A lone tryptophan stands out in the site a nanobody covers on this antibiotic biosynthesis monooxygenase from Planctomycetota. It sits on one of the site's helices, with a strand completing the surface. Every structure and binding outcome here comes from computation, not experiment.

Target: MKKKEAKNVITGFTHYTTKPGTGETFLFHCQAFMKQTRTESGCIHFELFQSHTCSTCFIIYHKWESAKVWEEHLNMKYTAEFINAINHIVDKVELIEASETPDTFV

Starting nanobody: QVQLVESVGGLVQPGDSLRLSCAASGPLFALLYFAWFRQVPGKEREFVSHISVIGRTHYADSVEGRFTISRDSAKRTVYLQMNTLAPEDTAAYYCAAVVYAGNGIRRPEVYDSWGQGTLVTVSS

Predicted complex (target, then binder):
């Protein structure tokens, strides 16, 4: 078995709903934020998705080596800068924390 | 920048429990750090408890083990469960919020949004 898999690994999905006509502005703010976030040593994944059926609906899939690493990311100045920049264009934010499920076919 | 409204506090007896709630307005609830502070007239606001975006909690030594902070994103509400209340817990309780706390989660000046406060009185 590889490393102590998932013992501390944290997966999150942050759903953003933005105001009509603001999708390009939201994506603009995401550019530097994603680049900076992906350089963090404990960041396993950080990916942005836009819904095909709702142009103002976005998901950031993010995965971290631990909750501590995720908290460190949330406490970065550029994370706060991103949140402040999108404040006026966001209608809703929902954060869903999850863990990978064990392989249930065994 | 978020509006915060605390629940009505109350008058309770020593040993009682009380749960305060703090309703937050605005779209960014899920991305905010929250704290509770308390203040006795003539004194500065005192840190009580903190909860991070991911639910990590911190407590003042005087309340650890007796008080529990929690958050509910569906209701956009932060709670303070106060157990084993004593007369020294008598104070106005304030909820506070911020996007970025850095290393200063226990300092009132870090928080930029505040509720109006709610009085909790523990009789002697």
């Amino acid at each position: 078995m590889k490393k102590k898999e998932a013992k501390n690994v944290i997966t999150g999905f942050t759903h953003y709903t933005t105001k009509p006509g603001t999708g390009e502005t939201f994506l603009f703010h995401c550019q530097a934020f994603m680049k900076q976030t992906r350089t963090e040593s404990g960041c396993i994944h950080f990916e942005l998705f836009q819904s095909h059926t709702c142009s103002t609906c976005f998901i950031i899939y993010h995965k971290w080596e631990s909750a501590k690493v995720w908290e460190e990311h949330l406490n970065m100045k550029y994370t706060a800068e991103f949140i402040n920049a999108i404040n006026h264009i966001v209608d809703k934010v929902e954060l869903i924390e999850a863990s990978e499920t064990p392989d249930t076919f065994v | 920048q978020v509006q915060l409204v605390e629940s009505v506090g109350g008058l309770v007896q020593p040993g009682d429990s009380l749960r305060l709630s703090c309703a937050a307005s605005g779209p960014l609830f899920a991305l905010l750090y929250f704290a509770w502070f308390r203040q006795v007239p003539g004194k500065e606001r005192e840190f009580v408890s903190h909860i991070s975006v991911i639910g990590r909690t911190h407590y003042a030594d005087s309340v650890e083990g007796r008080f529990t902070i929690s958050r509910d994103s569906a209701k956009r509400t932060v709670y303070l469960q106060m157990n084993t209340l004593a007369p020294e817990d008598t104070a106005a309780y304030y909820c506070a919020a911020v996007v970025y706390a850095g290393n200063g989660i226990r300092r009132p000046e870090v928080y930029d949004s505040w509720g109006q406060g709610t009085l909790v009185t523990v009789s002697s």

Numbering runs sequentially along each chain, without an antibody scheme. The tryptophan is the target's W70. Each design changes the template, meaning the best nanobody so far, and is compared with it.

## Design 1: V99I

Does V99I, in the binder's CDR3, cost affinity for the target?

Result: No, predicted affinity is preserved. Valine and isoleucine both rest against the target's helical A80 and I83, so the extra carbon finds no new partner. The template keeps valine.

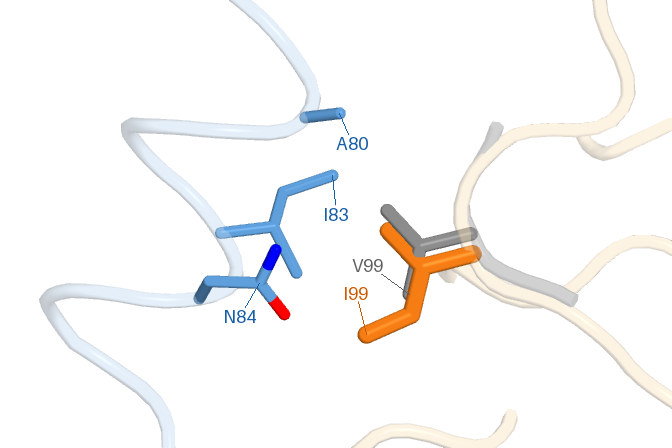
V99I near A80, I83 and N84, with the old side chain gray, the new one orange and target residues blue. Each close-up shows one of several predicted models, with close polar atoms joined by dashes; only those that persist from model to model count as bonds in the text.

## Design 2: Y33L and I54D

Do Y33L in CDR1 and I54D in CDR2 leave binding intact?

Result: No, they severely impair modelled binding. Y33 hydrogen-bonds to the backbone of target L74, whereas leucine only grazes N75. I54 lies against target W70 and E71, while aspartate keeps only W70. The binder's S52 also loses its hydrogen bond to E71. Removing a hydroxyl and placing an acid near a glutamate could each hurt, and both changes are dropped.

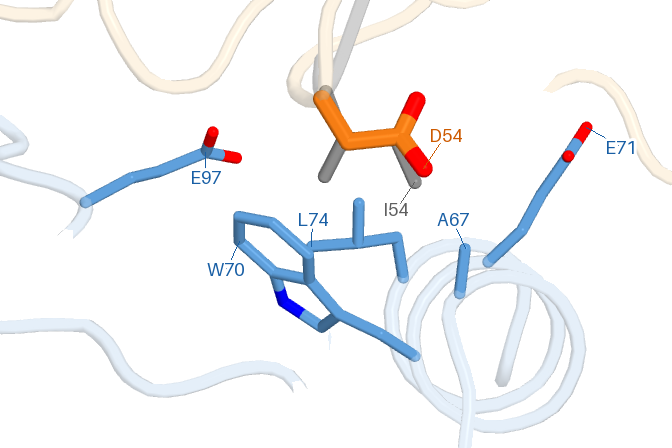
I54D beside target W70, E71 and L74.

## Design 3: Y100F

Weaker or stronger: the binder with Y100F in CDR3?

Result: Neither, by prediction. Both rings lie along target N75, M76, K77 and A80, which suggests the tyrosine hydroxyl adds little. Y100 stays.

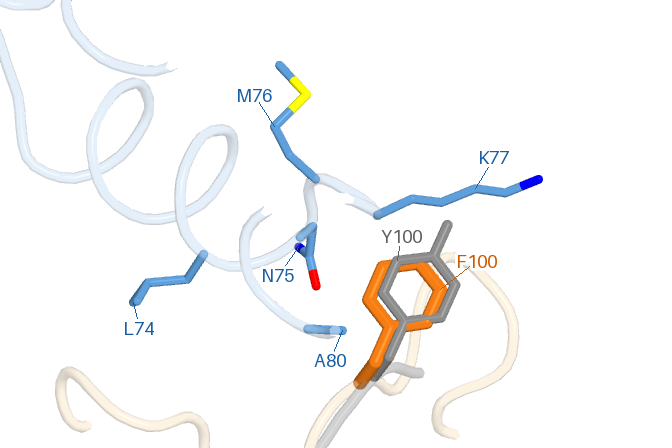
Y100F against target N75, M76, K77 and A80.

## Design 4: L28I

Does L28I in CDR1 make a weaker or stronger partner for the target?

Result: Stronger, the model suggests. Both isomers touch the target's helical N87, so the contacts don't explain the gain. Isoleucine branches closer to the backbone and may steady the loop. L28I joins the template.

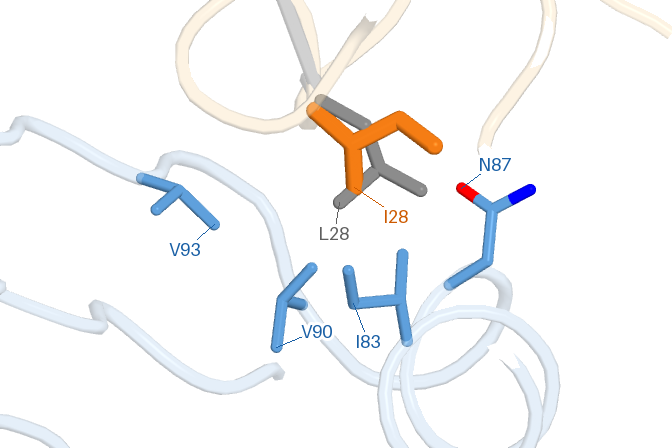
L28I near target I83, N87, V90 and V93.

## Design 5: R56T

Is it fair to say that R56T in CDR2 outperforms the template?

Result: Yes, it is predicted to bind better. Arginine hardly reaches target E71 despite their opposite charges, while threonine hydrogen-bonds to it. A short, well-placed donor seems more useful here than a long, flexible cation. R56T is carried forward.

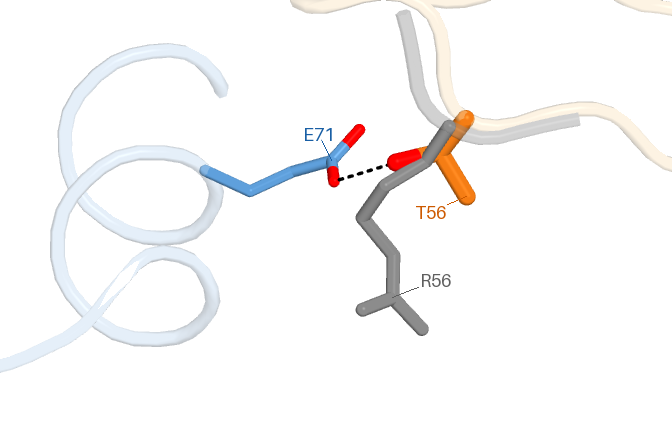
R56T beside target E71.

## Design 6: L31W

How does L31W in CDR1 compare with the template?

Result: Its predicted affinity falls far short. Leucine nestles against target I83 and V93, between helix and strand. Tryptophan keeps both and adds T14, W70 and L74, but touching more need not mean fitting better. Its large ring may crowd the space, and L31 stays.

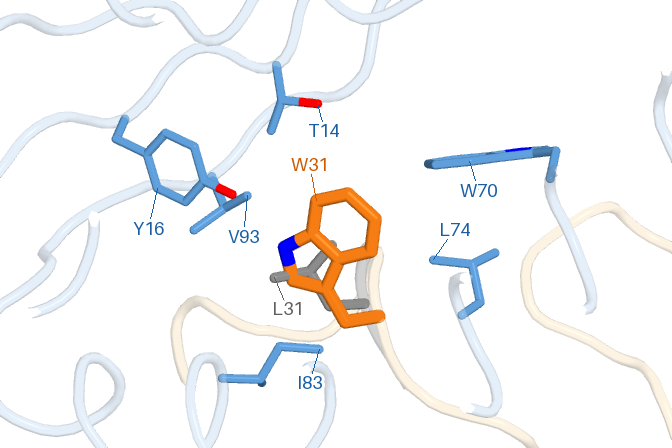
L31W among target T14, W70, L74, I83 and V93.

## Design 7: T56S

Does the binder lose affinity with T56S?

Result: No, computed affinity holds. Serine makes the same hydrogen bond to target E71, so the hydroxyl appears to matter more than threonine's methyl. The template keeps T56.

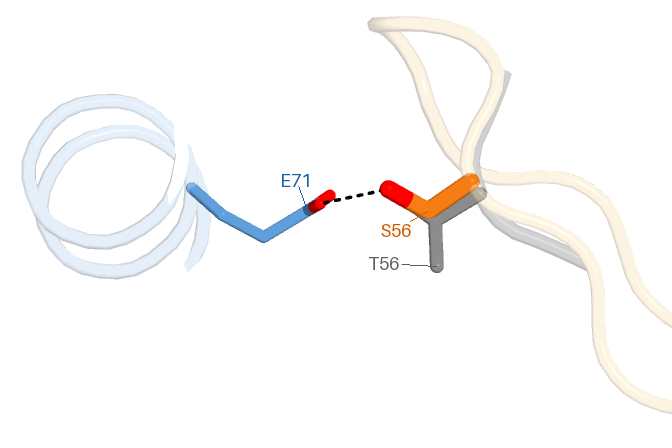
T56S beside target E71.

## Design 8: V99I

Does V99I leave binding intact now that the template carries I28 and T56?

Result: Yes, predicted binding is essentially untouched. Isoleucine again meets target A80 and I83, just as valine does, and V99 remains.

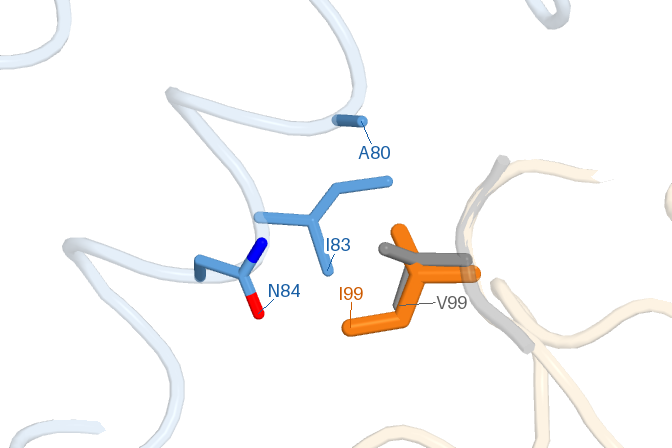
V99I near target A80, I83 and N84.

## Design 9: L31R and I54V

Weaker or stronger: the binder with L31R and I54V?

Result: Much weaker in the model, and the nanobody shifts on the target. R31 leaves I83 and V93 for a salt bridge with target E97. V54 moves from W70 and E71 to Y16, I83 and V93, and the binder's V99 loses I83. A charge at a hydrophobic spot could drive this rearrangement, though the two changes can't be separated. Neither is kept.

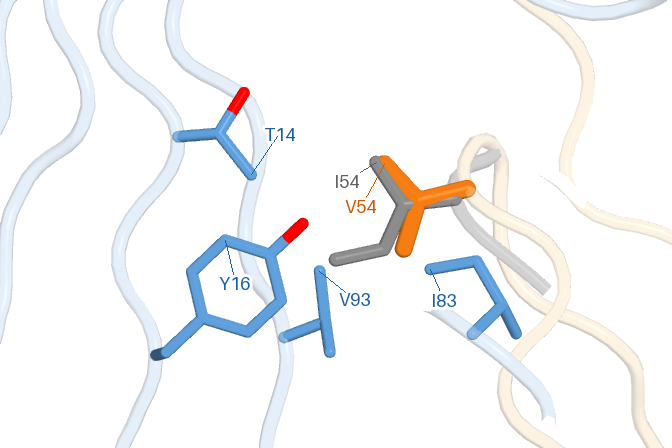
I54V near target T14, Y16, I83 and V93, with the old binder laid onto the new pose.

## Design 10: S52T

Is the binder with S52T in CDR2 a weaker or stronger partner?

Result: Neither, according to the prediction. Threonine preserves serine's hydrogen bond to target E71 and also presses against that residue, with no evident benefit. S52 stays.

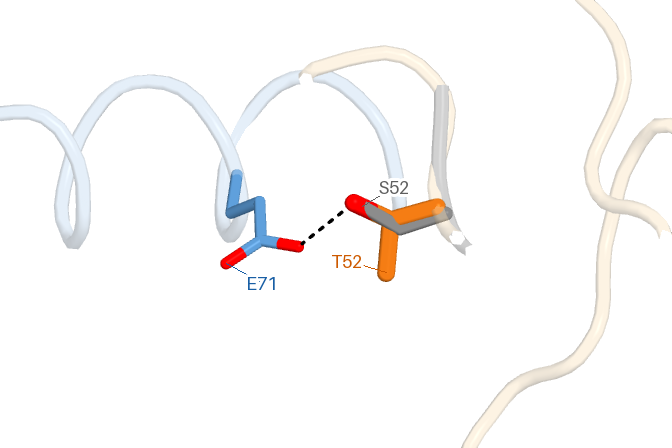
S52T beside target E71.

## Design 11: A30D and Y100R

Would it be accurate to say that A30D in CDR1, together with Y100R, beats the template?

Result: Yes, the pair improves predicted binding. A30 touches target V93, whereas aspartate reaches along the strand to E94 and L95 and hydrogen-bonds to the L95 backbone. R100 gives up tyrosine's contact with M76, keeps N75, K77 and A80, and hydrogen-bonds to the N75 backbone. The binder's Y33 also gains a hydrogen bond to E71.

The new bonds plausibly explain the gain, although neither change can claim it alone. Both enter the template.

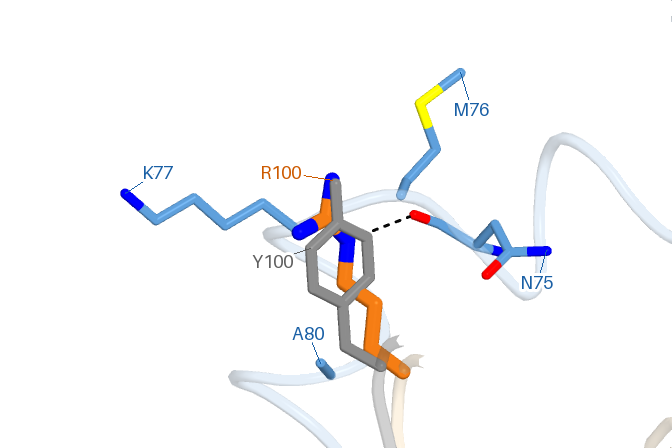
Y100R along target N75, M76, K77 and A80.

## Design 12: P27G and G102N

How does a binder with P27G in CDR1 and G102N in CDR3 measure up?

Result: It trails the template badly in computed affinity. P27 sits against target V90 and D91 and shares a backbone hydrogen bond with V93. Glycine loses all of this and just brushes N87. N102 retains glycine's backbone bond to target N75, and the binder's A101 adds another, while its D30 trades contact with L95 for V93.

A looser CDR1 is a likely cause, but G102N may contribute. Both are discarded.

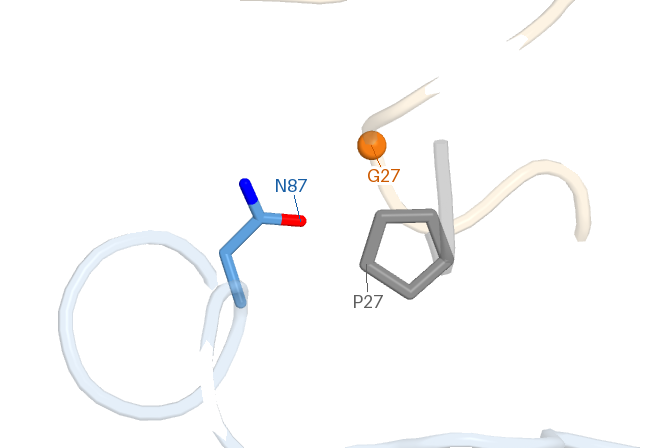
P27G near target N87, with the old binder laid onto the new pose.

## Design 13: V99G

Is affinity lost with V99G?

Result: Yes, predicted affinity drops sharply. Without a side chain, the position loses target A80 and I83 and scarcely meets L74. A new backbone bond from the binder's A101 to N75 does not compensate. Since isoleucine is tolerated, this spot seems to need hydrophobic bulk. V99 stays.

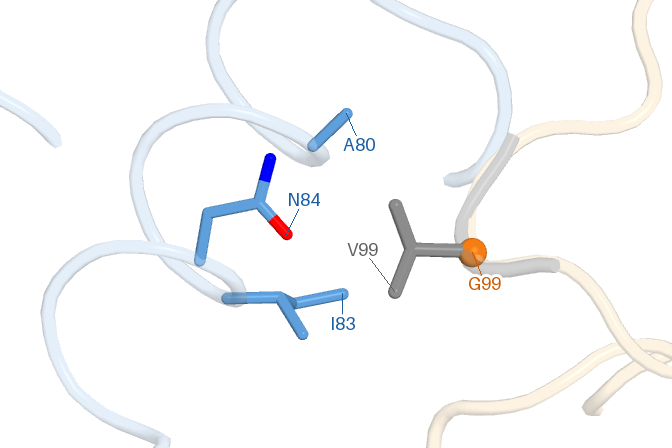
V99G near target A80, I83 and N84.

## Design 14: I28L and D112F

Does binding survive I28L paired with D112F in CDR3?

Result: It is impaired in the model. L28 still touches target N87, and position 112 makes no lasting target contact as either residue. However, the binder's P27 loses its backbone bond to V93. This agrees with the earlier preference for isoleucine, though D112F could act indirectly. Neither is adopted.

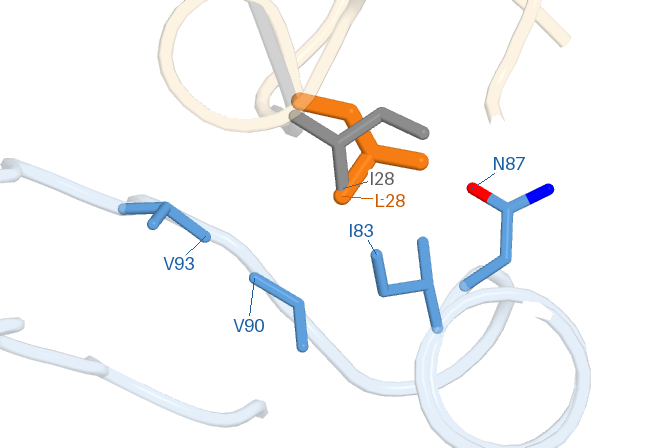
I28L near target I83, N87, V90 and V93.

## Design 15: P27R and G102Q

Weaker or stronger: the binder with P27R and G102Q?

Result: Far weaker, by prediction. Arginine keeps proline's contacts with target V90, D91 and V93 but brings a positive charge close to K19. Glutamine loses the backbone bond from 102 to target N75, although the binder's A101 gains one. Repulsion or altered loop shapes could be responsible. Positions 27 and 102 only ever change together, so their effects remain entangled, and both stay as they were.

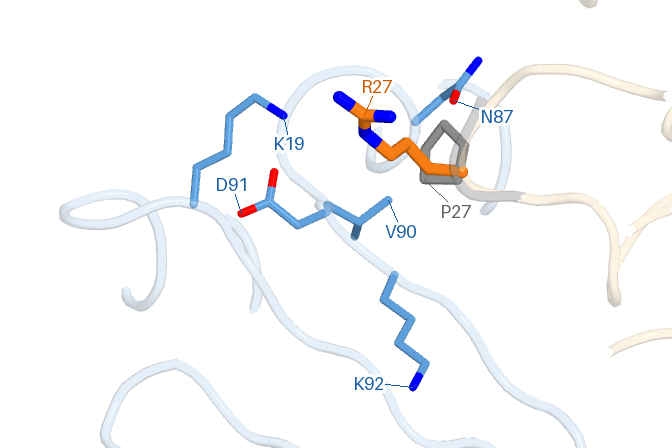
P27R near target K19, V90 and D91.

## Design 16: I54W

Does I54W make a weaker or stronger partner?

Result: A much weaker one, the model indicates. Tryptophan trades isoleucine's contact with target W70 for L74 while still touching E71. The binder's Y33 and S52 both lose their hydrogen bonds to E71, and its R100 picks up M76. The bulky ring probably disturbs the arrangement around that glutamate, so I54 stays.

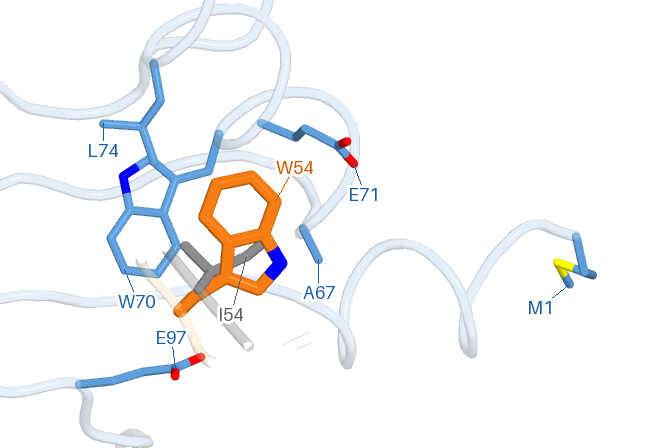
I54W beside target W70, E71 and L74.

## What this target wants

The best nanobody is design 11, carrying L28I, A30D, R56T and Y100R. It is predicted to bind far better than the start, with a confidently modelled interface.

Final nanobody: QVQLVESVGGLVQPGDSLRLSCAASGPIFDLLYFAWFRQVPGKEREFVSHISVIGTTHYADSVEGRFTISRDSAKRTVYLQMNTLAPEDTAAYYCAAVVRAGNGIRRPEVYDSWGQGTLVTVSS

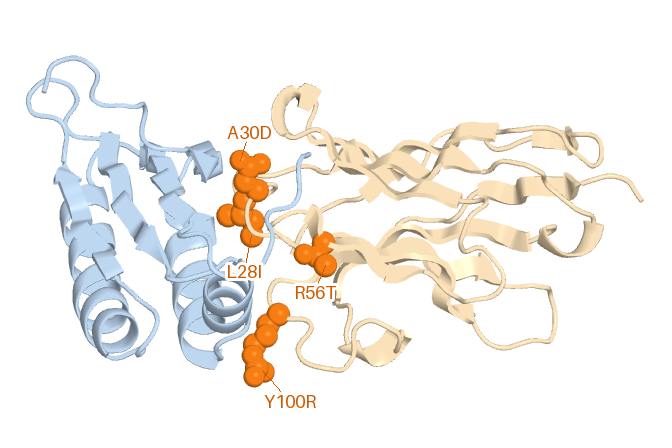
The final complex, with the target pale blue, the binder pale orange and side chains that differ from the start as orange spheres.

The predictions favor modest hydrophobic side chains at the centre: binder L31 against target I83 and V93, I54 against W70, V53 against L74, and valine or isoleucine at 99 against A80 and I83.

Around these, they favor hydrogen bonds. Target E71 takes hydroxyls from binder Y33 and from serine or threonine at 52. Either small residue also suits 56, although its bond is not among the final model's main contacts. Binder D30 and R100, favored as a pair, reach the backbone at L95 and N75. P27 and G102 add backbone bonds to V93 and N75, and isoleucine is preferred to leucine at 28, beside N87.

The models argue against tryptophan at 31 or 54 and glycine at 99. With less certainty, because the evidence comes from paired changes, they also discourage charge at 31 or 54, removing Y33, and replacing P27 or G102.